Client: What is the target?

Consultant: A MarR-family DNA-binding transcriptional regulator from Pseudovibrio, possibly just one domain. The site is mostly helical, mixing hydrophobic and charged side chains.

Client: Here is the target: MLKKPESKTELLYAGIQMTRPLLRTISMCVEADLEGTDLTLGQRAVMEAALVLEQATAPELTDFLQLKRQFVAKMLKELLDKKMVEQLSNPRHKRSVFYRLTPDGKALIKKVRTAEMNKVEEFAQSFSDEEVETYYRMQCVLNDALAKRS

And the starting minibinder: MSFIEFFKKFANSERGILIVIKATFFFRRKAKKDGSEKAKKYFKDFLRIAKKFFPKLSKFFDYMLKN

The predicted pose of the binder on its target:
């Protein structure tokens, strides 16, 4: 027998309550996806920043990403060791170097982006354009409302 | 833990910060590649919300929107 509830209100409440477990599950899936690549999230962030900036010193990357200085330095060392980034002389300051992606680094980041997009596209096949647009609009509205209450 | 406490903890975590950074690069690429007003609106909406939950990244978000 079907229950005759205030189904709109009950569904909205249930959807909001599912946010915490959904975010935790998404976080775990992101980690699992990276296990199939040669990149951590931190390494990817630094590579993406280096693409946007074209070349940058370690302080510039740190300031751009708003991450901890030592974390960015560790990621750069790991990326150098993997030959995904390279150092360039800084003609203005002998004691600092520029970092940029190598050709292999550019190829890897493009491959990772494509794999990510393919998974999203595959998942999106289950939904209409209208469903996805409505979901996005509702997420904006709900996040705005929840942020004001904090 | 309440919803607000959970989100604040996530937003202050290194993992949460890295995930929002990744999402920002994704949406920016789509907005630039697509070029449509709809894609630009979605990026602006994402950044507006992201700034509320990740205020420490406001400088990063402002740069990505402008450039």

Consultant: Every structure and effect here comes from comparing computed models, not from measurement. Each round changes the incumbent, the best binder so far.

Client: First, Phe25Asn, where the binder's second helix meets target Glu48, Ala49, Val52 and Phe64. True or false: predicted binding weakens.

Consultant: True, greatly. No reliable pose emerges. Polar asparagine probably suits this largely hydrophobic patch poorly.

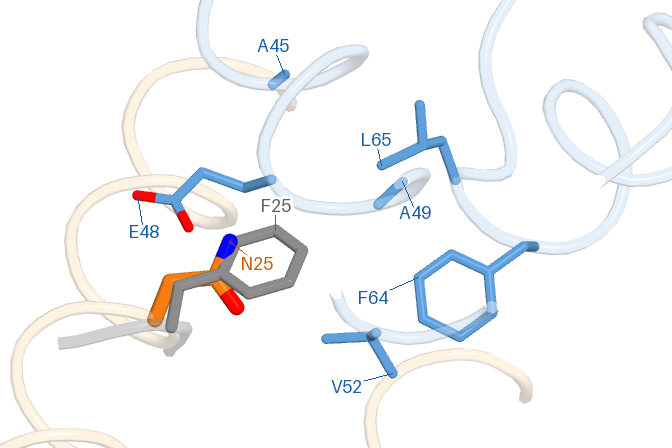
Phe25Asn overlaid on the earlier pose near target Glu48, Val52 and Phe64, with the old side chain gray, the new orange and the target blue. Dashes in these pictures mark polar contacts in a single prediction; the text counts only contacts that most of the models share.

Client: Arg15 forms a salt bridge with target Glu31, and Phe60 touches target Phe64. Would Arg15Val + Phe60Tyr hurt?

Consultant: Yes, it's predicted to hurt badly. The placement becomes uncertain, and neither change can be blamed alone.

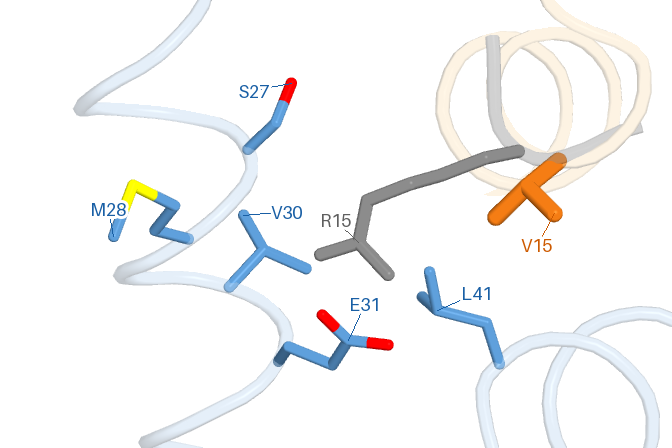
Arg15Val overlaid on the earlier pose near target Ser27 and Glu31.

Client: Arg29 pairs with target Glu48 but lies near target Arg44 and Arg113. With Arg29Glu, would binding suffer?

Consultant: No, predicted binding improves, making this the incumbent. Glu29 forms a salt bridge with target Arg113. Removing a positive charge from beside two arginines likely helps.

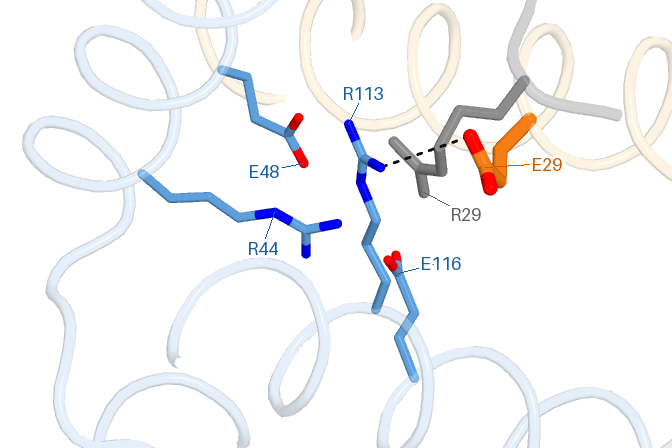
Arg29Glu among target Arg44, Glu48 and Arg113.

Client: Lys22 touches target Leu41 and pairs with target Glu116, close to Arg44. True or false: Lys22Arg weakens binding.

Consultant: False; predicted binding is about equal, so the incumbent stays. Arginine adds contact with target Val30 and keeps the salt bridge, apparently doing the same job.

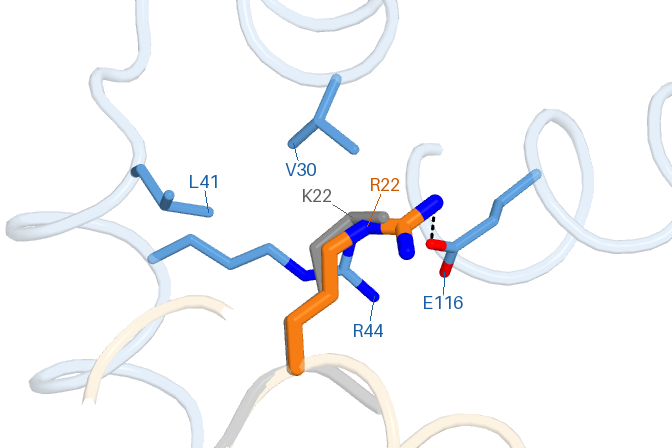
Lys22Arg among target Val30, Leu41, Arg44 and Glu116.

Client: Glu29 pairs with target Arg113, and Lys52 with target Asp144. Would Glu29Tyr + Lys52Phe hurt?

Consultant: No, likely no real effect, and we keep the incumbent. Both salt bridges go, but Tyr29 lies against target Arg113 and Met117, and Phe52 against target Ala147. Packing may compensate.

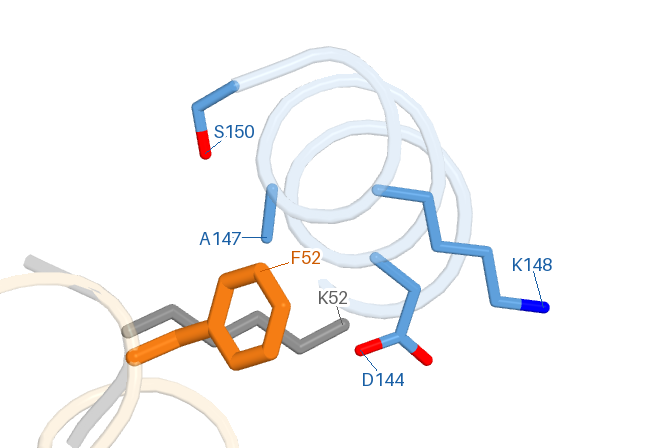
Lys52Phe beside target Asp144 and Ala147.

Client: Glu14 rests against target Phe71. With Glu14Leu, would binding suffer?

Consultant: Yes, severely in the prediction, with no dependable pose. Leucine would seem a natural partner for phenylalanine, so the contacts don't explain this.

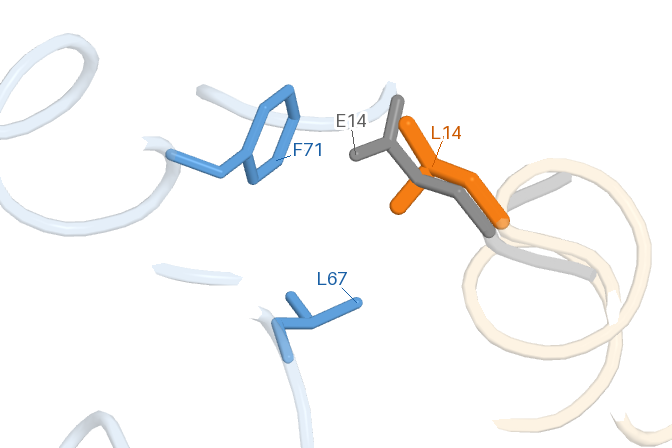
Glu14Leu overlaid on the earlier pose near target Leu67 and Phe71.

Client: Ile17 touches target Leu67, and Tyr42 has packing and a backbone hydrogen bond with target Tyr136. True or false: Ile17Asp + Tyr42Asn weakens binding.

Consultant: True, predicted binding falls sharply. Asn42 keeps both interactions, while Asp17 hardly reaches target Leu67. A charge beside leucine is the likelier culprit, though it isn't isolated.

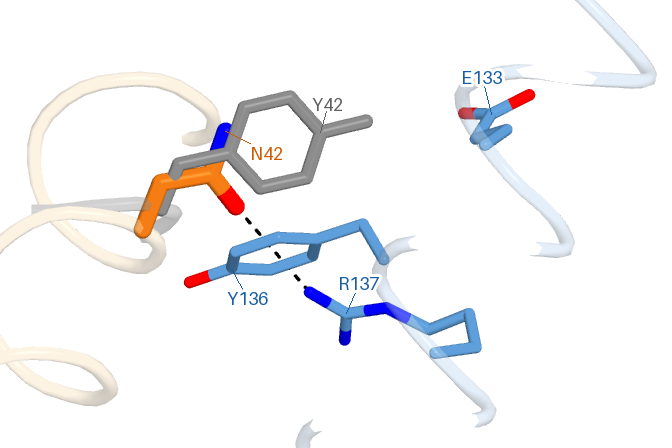
Tyr42Asn beside target Glu133, Tyr136 and Arg137.

Client: Phe25 now lies against target Glu48 and Val52. Would Phe25Val hurt?

Consultant: No, little effect is predicted, and the incumbent stands. Val25 touches target Glu48 and Arg113, while binder Ile21 gains target Ala45. Given the asparagine result, hydrophobic character seems to matter more than size.

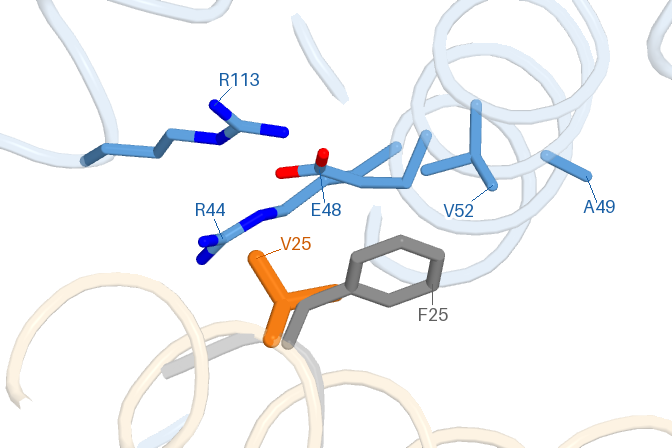
Phe25Val near target Glu48, Val52 and Arg113.

Client: Met64, in the binder's fourth helix, contacts target Val52. With Met64Glu, would binding suffer?

Consultant: Yes, a large loss is predicted. Glu64 leaves target Val52 and only grazes target Phe64. This hydrophobic surface probably cannot satisfy a charge.

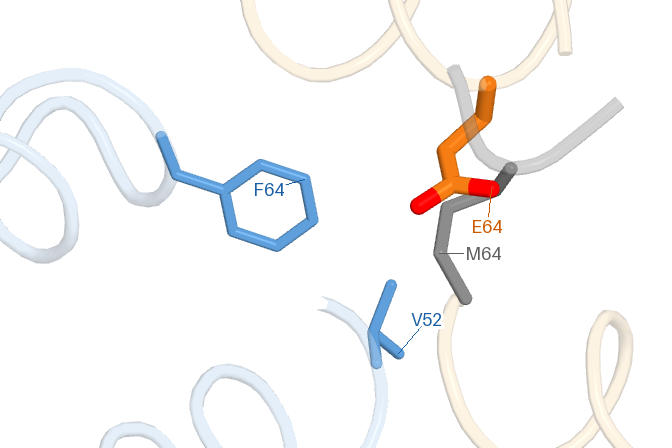
Met64Glu near target Val52 and Phe64.

Client: Phe53 covers target Asn143 and Ala147, and Lys56, in a loop, brushes target Gln66. True or false: Phe53Leu + Lys56His weakens binding.

Consultant: True, the modelled binding is weaker. Leu53 scarcely reaches target Asn143, and His56 stays marginal. Lost ring packing is plausible, but the changes came together.

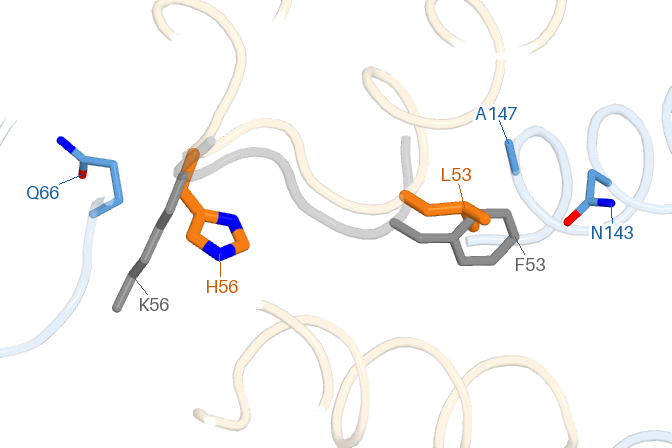
Phe53Leu + Lys56His near target Gln66, Asn143 and Ala147.

Client: Would Lys22Asn hurt, replacing the lysine that pairs with target Glu116?

Consultant: Yes, it's predicted to hurt. Asn22 hydrogen-bonds to target Arg44 and the Leu41 backbone, which apparently cannot replace the lost salt bridge and reach.

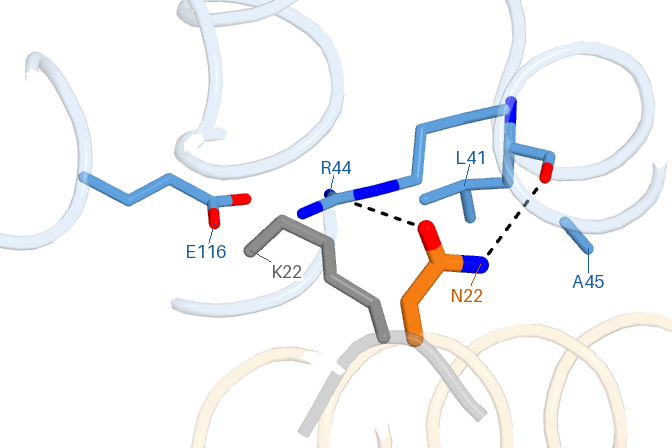
Lys22Asn among target Leu41, Arg44 and Glu116.

Client: Ile4, in the binder's first helix, touches the target's last residue, Ser150. With Ile4Lys, would binding suffer?

Consultant: No, binding is expected to improve, and this becomes the incumbent. Lys4 makes no lasting target contact, so contacts don't explain the gain. An exposed position may simply suit lysine.

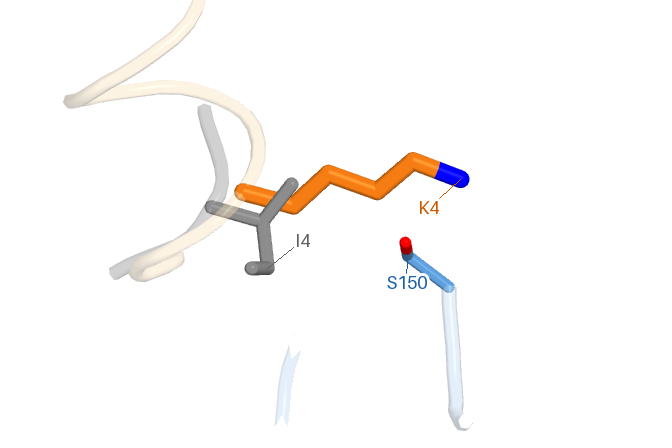
Ile4Lys near target Ser150.

Client: Asp45, in the binder's third helix, hydrogen-bonds to target Tyr136. True or false: Asp45Thr weakens binding.

Consultant: True, predicted binding drops. Thr45 only skims target Tyr136 and Cys140, and binder Ile49 loses its Cys140 contact. Aspartate is probably the better acceptor for the tyrosine hydroxyl.

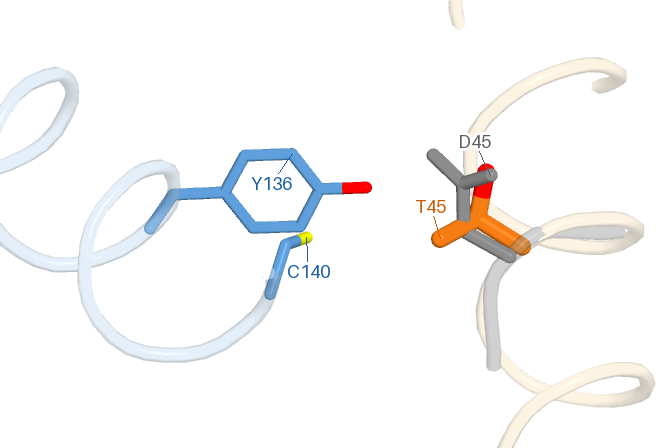
Asp45Thr beside target Tyr136 and Cys140.

Client: Phe10 sits on target Leu23, and Glu29 pairs with target Arg113. Would Phe10Tyr + Glu29Ser hurt?

Consultant: Yes, it's predicted to hurt greatly, leaving no trustworthy pose. That salt bridge was lost harmlessly before, casting suspicion on the hydroxyl near target Leu23. However, serine also lacks the bulk Tyr29 offered, so either could matter.

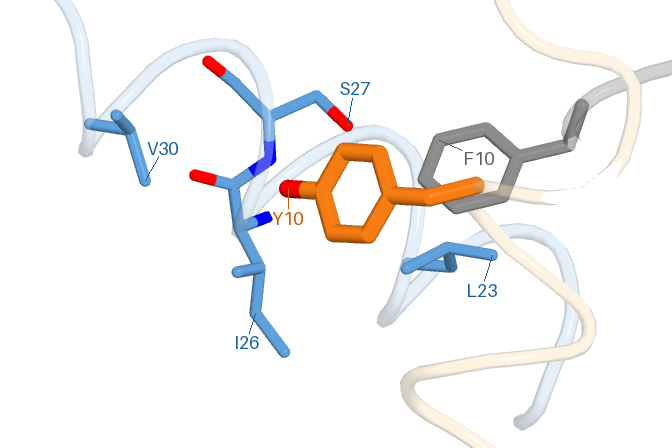
Phe10Tyr overlaid on the earlier pose near target Leu23, Ile26 and Ser27.

Client: Phe3 lies against target Gln17 and Arg20, and Arg48 pairs with target Asp144. With Phe3Leu + Arg48Glu, would binding suffer?

Consultant: Yes, heavily in the model, which settles on no clear pose. Less packing and an acid facing an acid could each contribute.

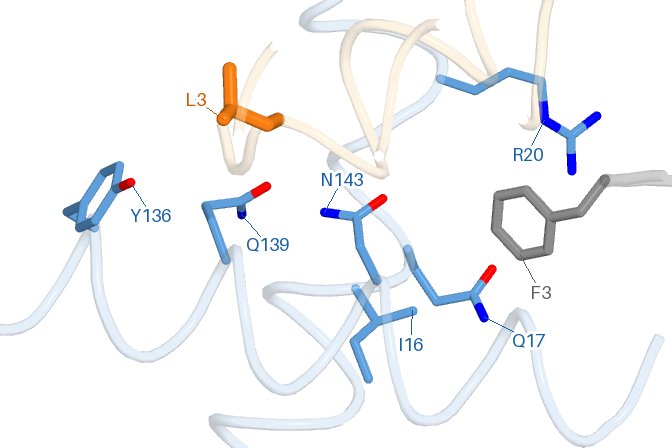
Phe3Leu overlaid on the earlier pose near target Ile16, Gln17 and Arg20.

Client: Phe25 touches target Glu48 and Val52, and Lys52 pairs with target Asp144. True or false: Phe25Tyr + Lys52Val weakens binding.

Consultant: True, it's predicted to bind less well. Tyr25 hydrogen-bonds to the backbone of target Ala45 and Ala49 but leaves target Val52. The binder's new Val52 touches target Ala147, without a salt bridge. Polarity at 25 may again be unwelcome, though it isn't isolated.

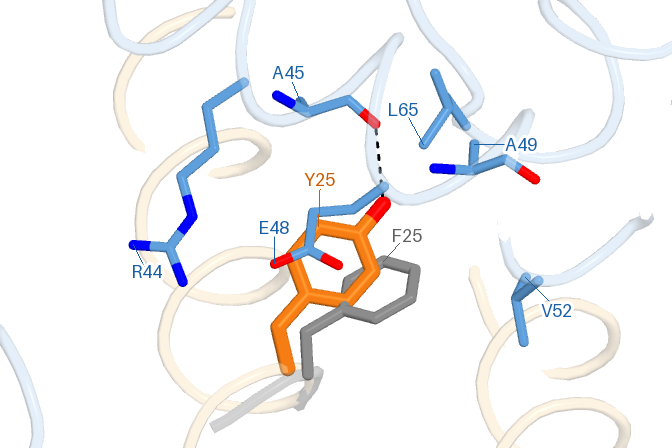
Phe25Tyr among target Ala45, Glu48, Ala49 and Val52.

Client: Lys22 touches target Val30 and Leu41, between target Arg44 and Glu116. Would Lys22Glu hurt?

Consultant: Yes, a loss is predicted. Glu22 pairs with target Arg44 but puts its charge near Glu116. Together, the variants suggest this position prefers a long, positive side chain.

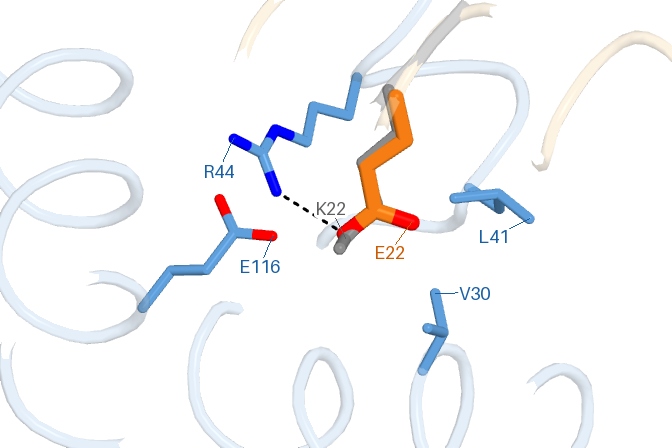
Lys22Glu between target Arg44 and Glu116.

Client: Arg15 pairs with target Glu31. With Arg15Ile, would binding suffer?

Consultant: No, predicted binding holds steady, and the incumbent stays. Ile15 still touches target Glu31, so the salt bridge seems dispensable. That makes Phe60Tyr more suspect in the earlier pair, though valine isn't isoleucine.

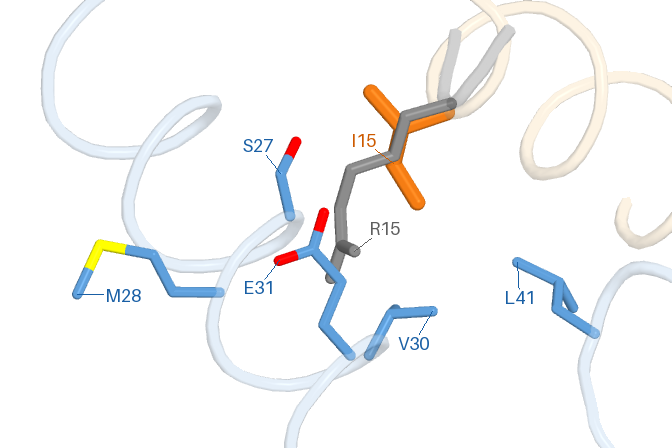
Arg15Ile near target Ser27 and Glu31.

Client: Phe27 has no consistent target contact, and Ile49 touches target Cys140 and Asn143. True or false: Phe27Met + Ile49Phe weakens binding.

Consultant: False; predicted binding improves, giving a new incumbent. Phe49 keeps both contacts and adds target Asp144, while Met27 stays off the interface. Broader packing is plausible, but neither change was tried alone.

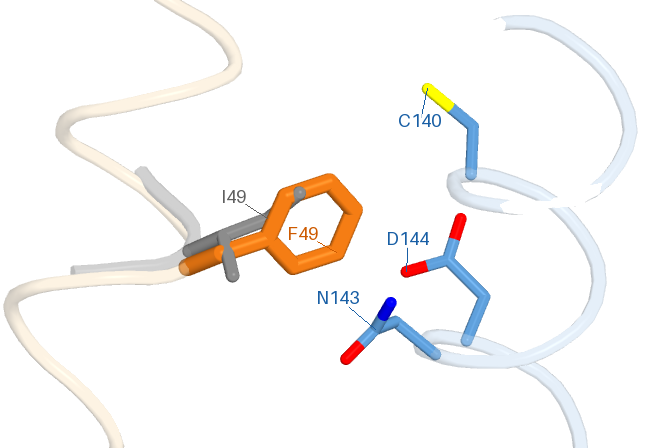
Ile49Phe against target Cys140, Asn143 and Asp144.

Client: Which design is best overall?

Consultant: The one carrying Ile4Lys + Phe27Met + Arg29Glu + Ile49Phe, predicted to bind far better than the start, with a confidently modelled interface.

Its sequence is: MSFKEFFKKFANSERGILIVIKATFFMREKAKKDGSEKAKKYFKDFLRFAKKFFPKLSKFFDYMLKN

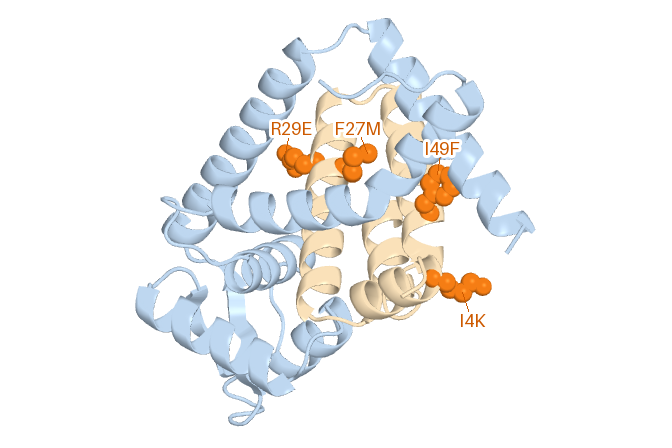
The final complex, with the target pale blue, the binder pale orange and side chains differing from the start as orange spheres.

Client: What does this target want from a binder?

Consultant: The predictions favor broad hydrophobic packing. Binder Phe3, Phe6, Phe7 and Phe10 cover the target helix from Ile16 to Leu23. Binder Ile17, Leu18 and Ile21 meet target Leu41, Leu65, Leu67 and Phe71. Binder Phe60, Tyr63 and Met64 cover target Val52 and Phe64, with phenylalanine or valine at binder position 25 nearby. Several of these were never varied alone.

Around that, they favor lysine or arginine at binder position 22 for target Glu116, glutamate at 29 for target Arg113, and aspartate at 45 for target Tyr136. They also support keeping binder Glu14, Lys4 and, less certainly, Arg48 and phenylalanines at 49 and 53. Position 15 accepts arginine or isoleucine.

They disfavor arginine at binder position 29, asparagine or glutamate at 22, and polar replacements in the hydrophobic patches, especially at 25 and 64.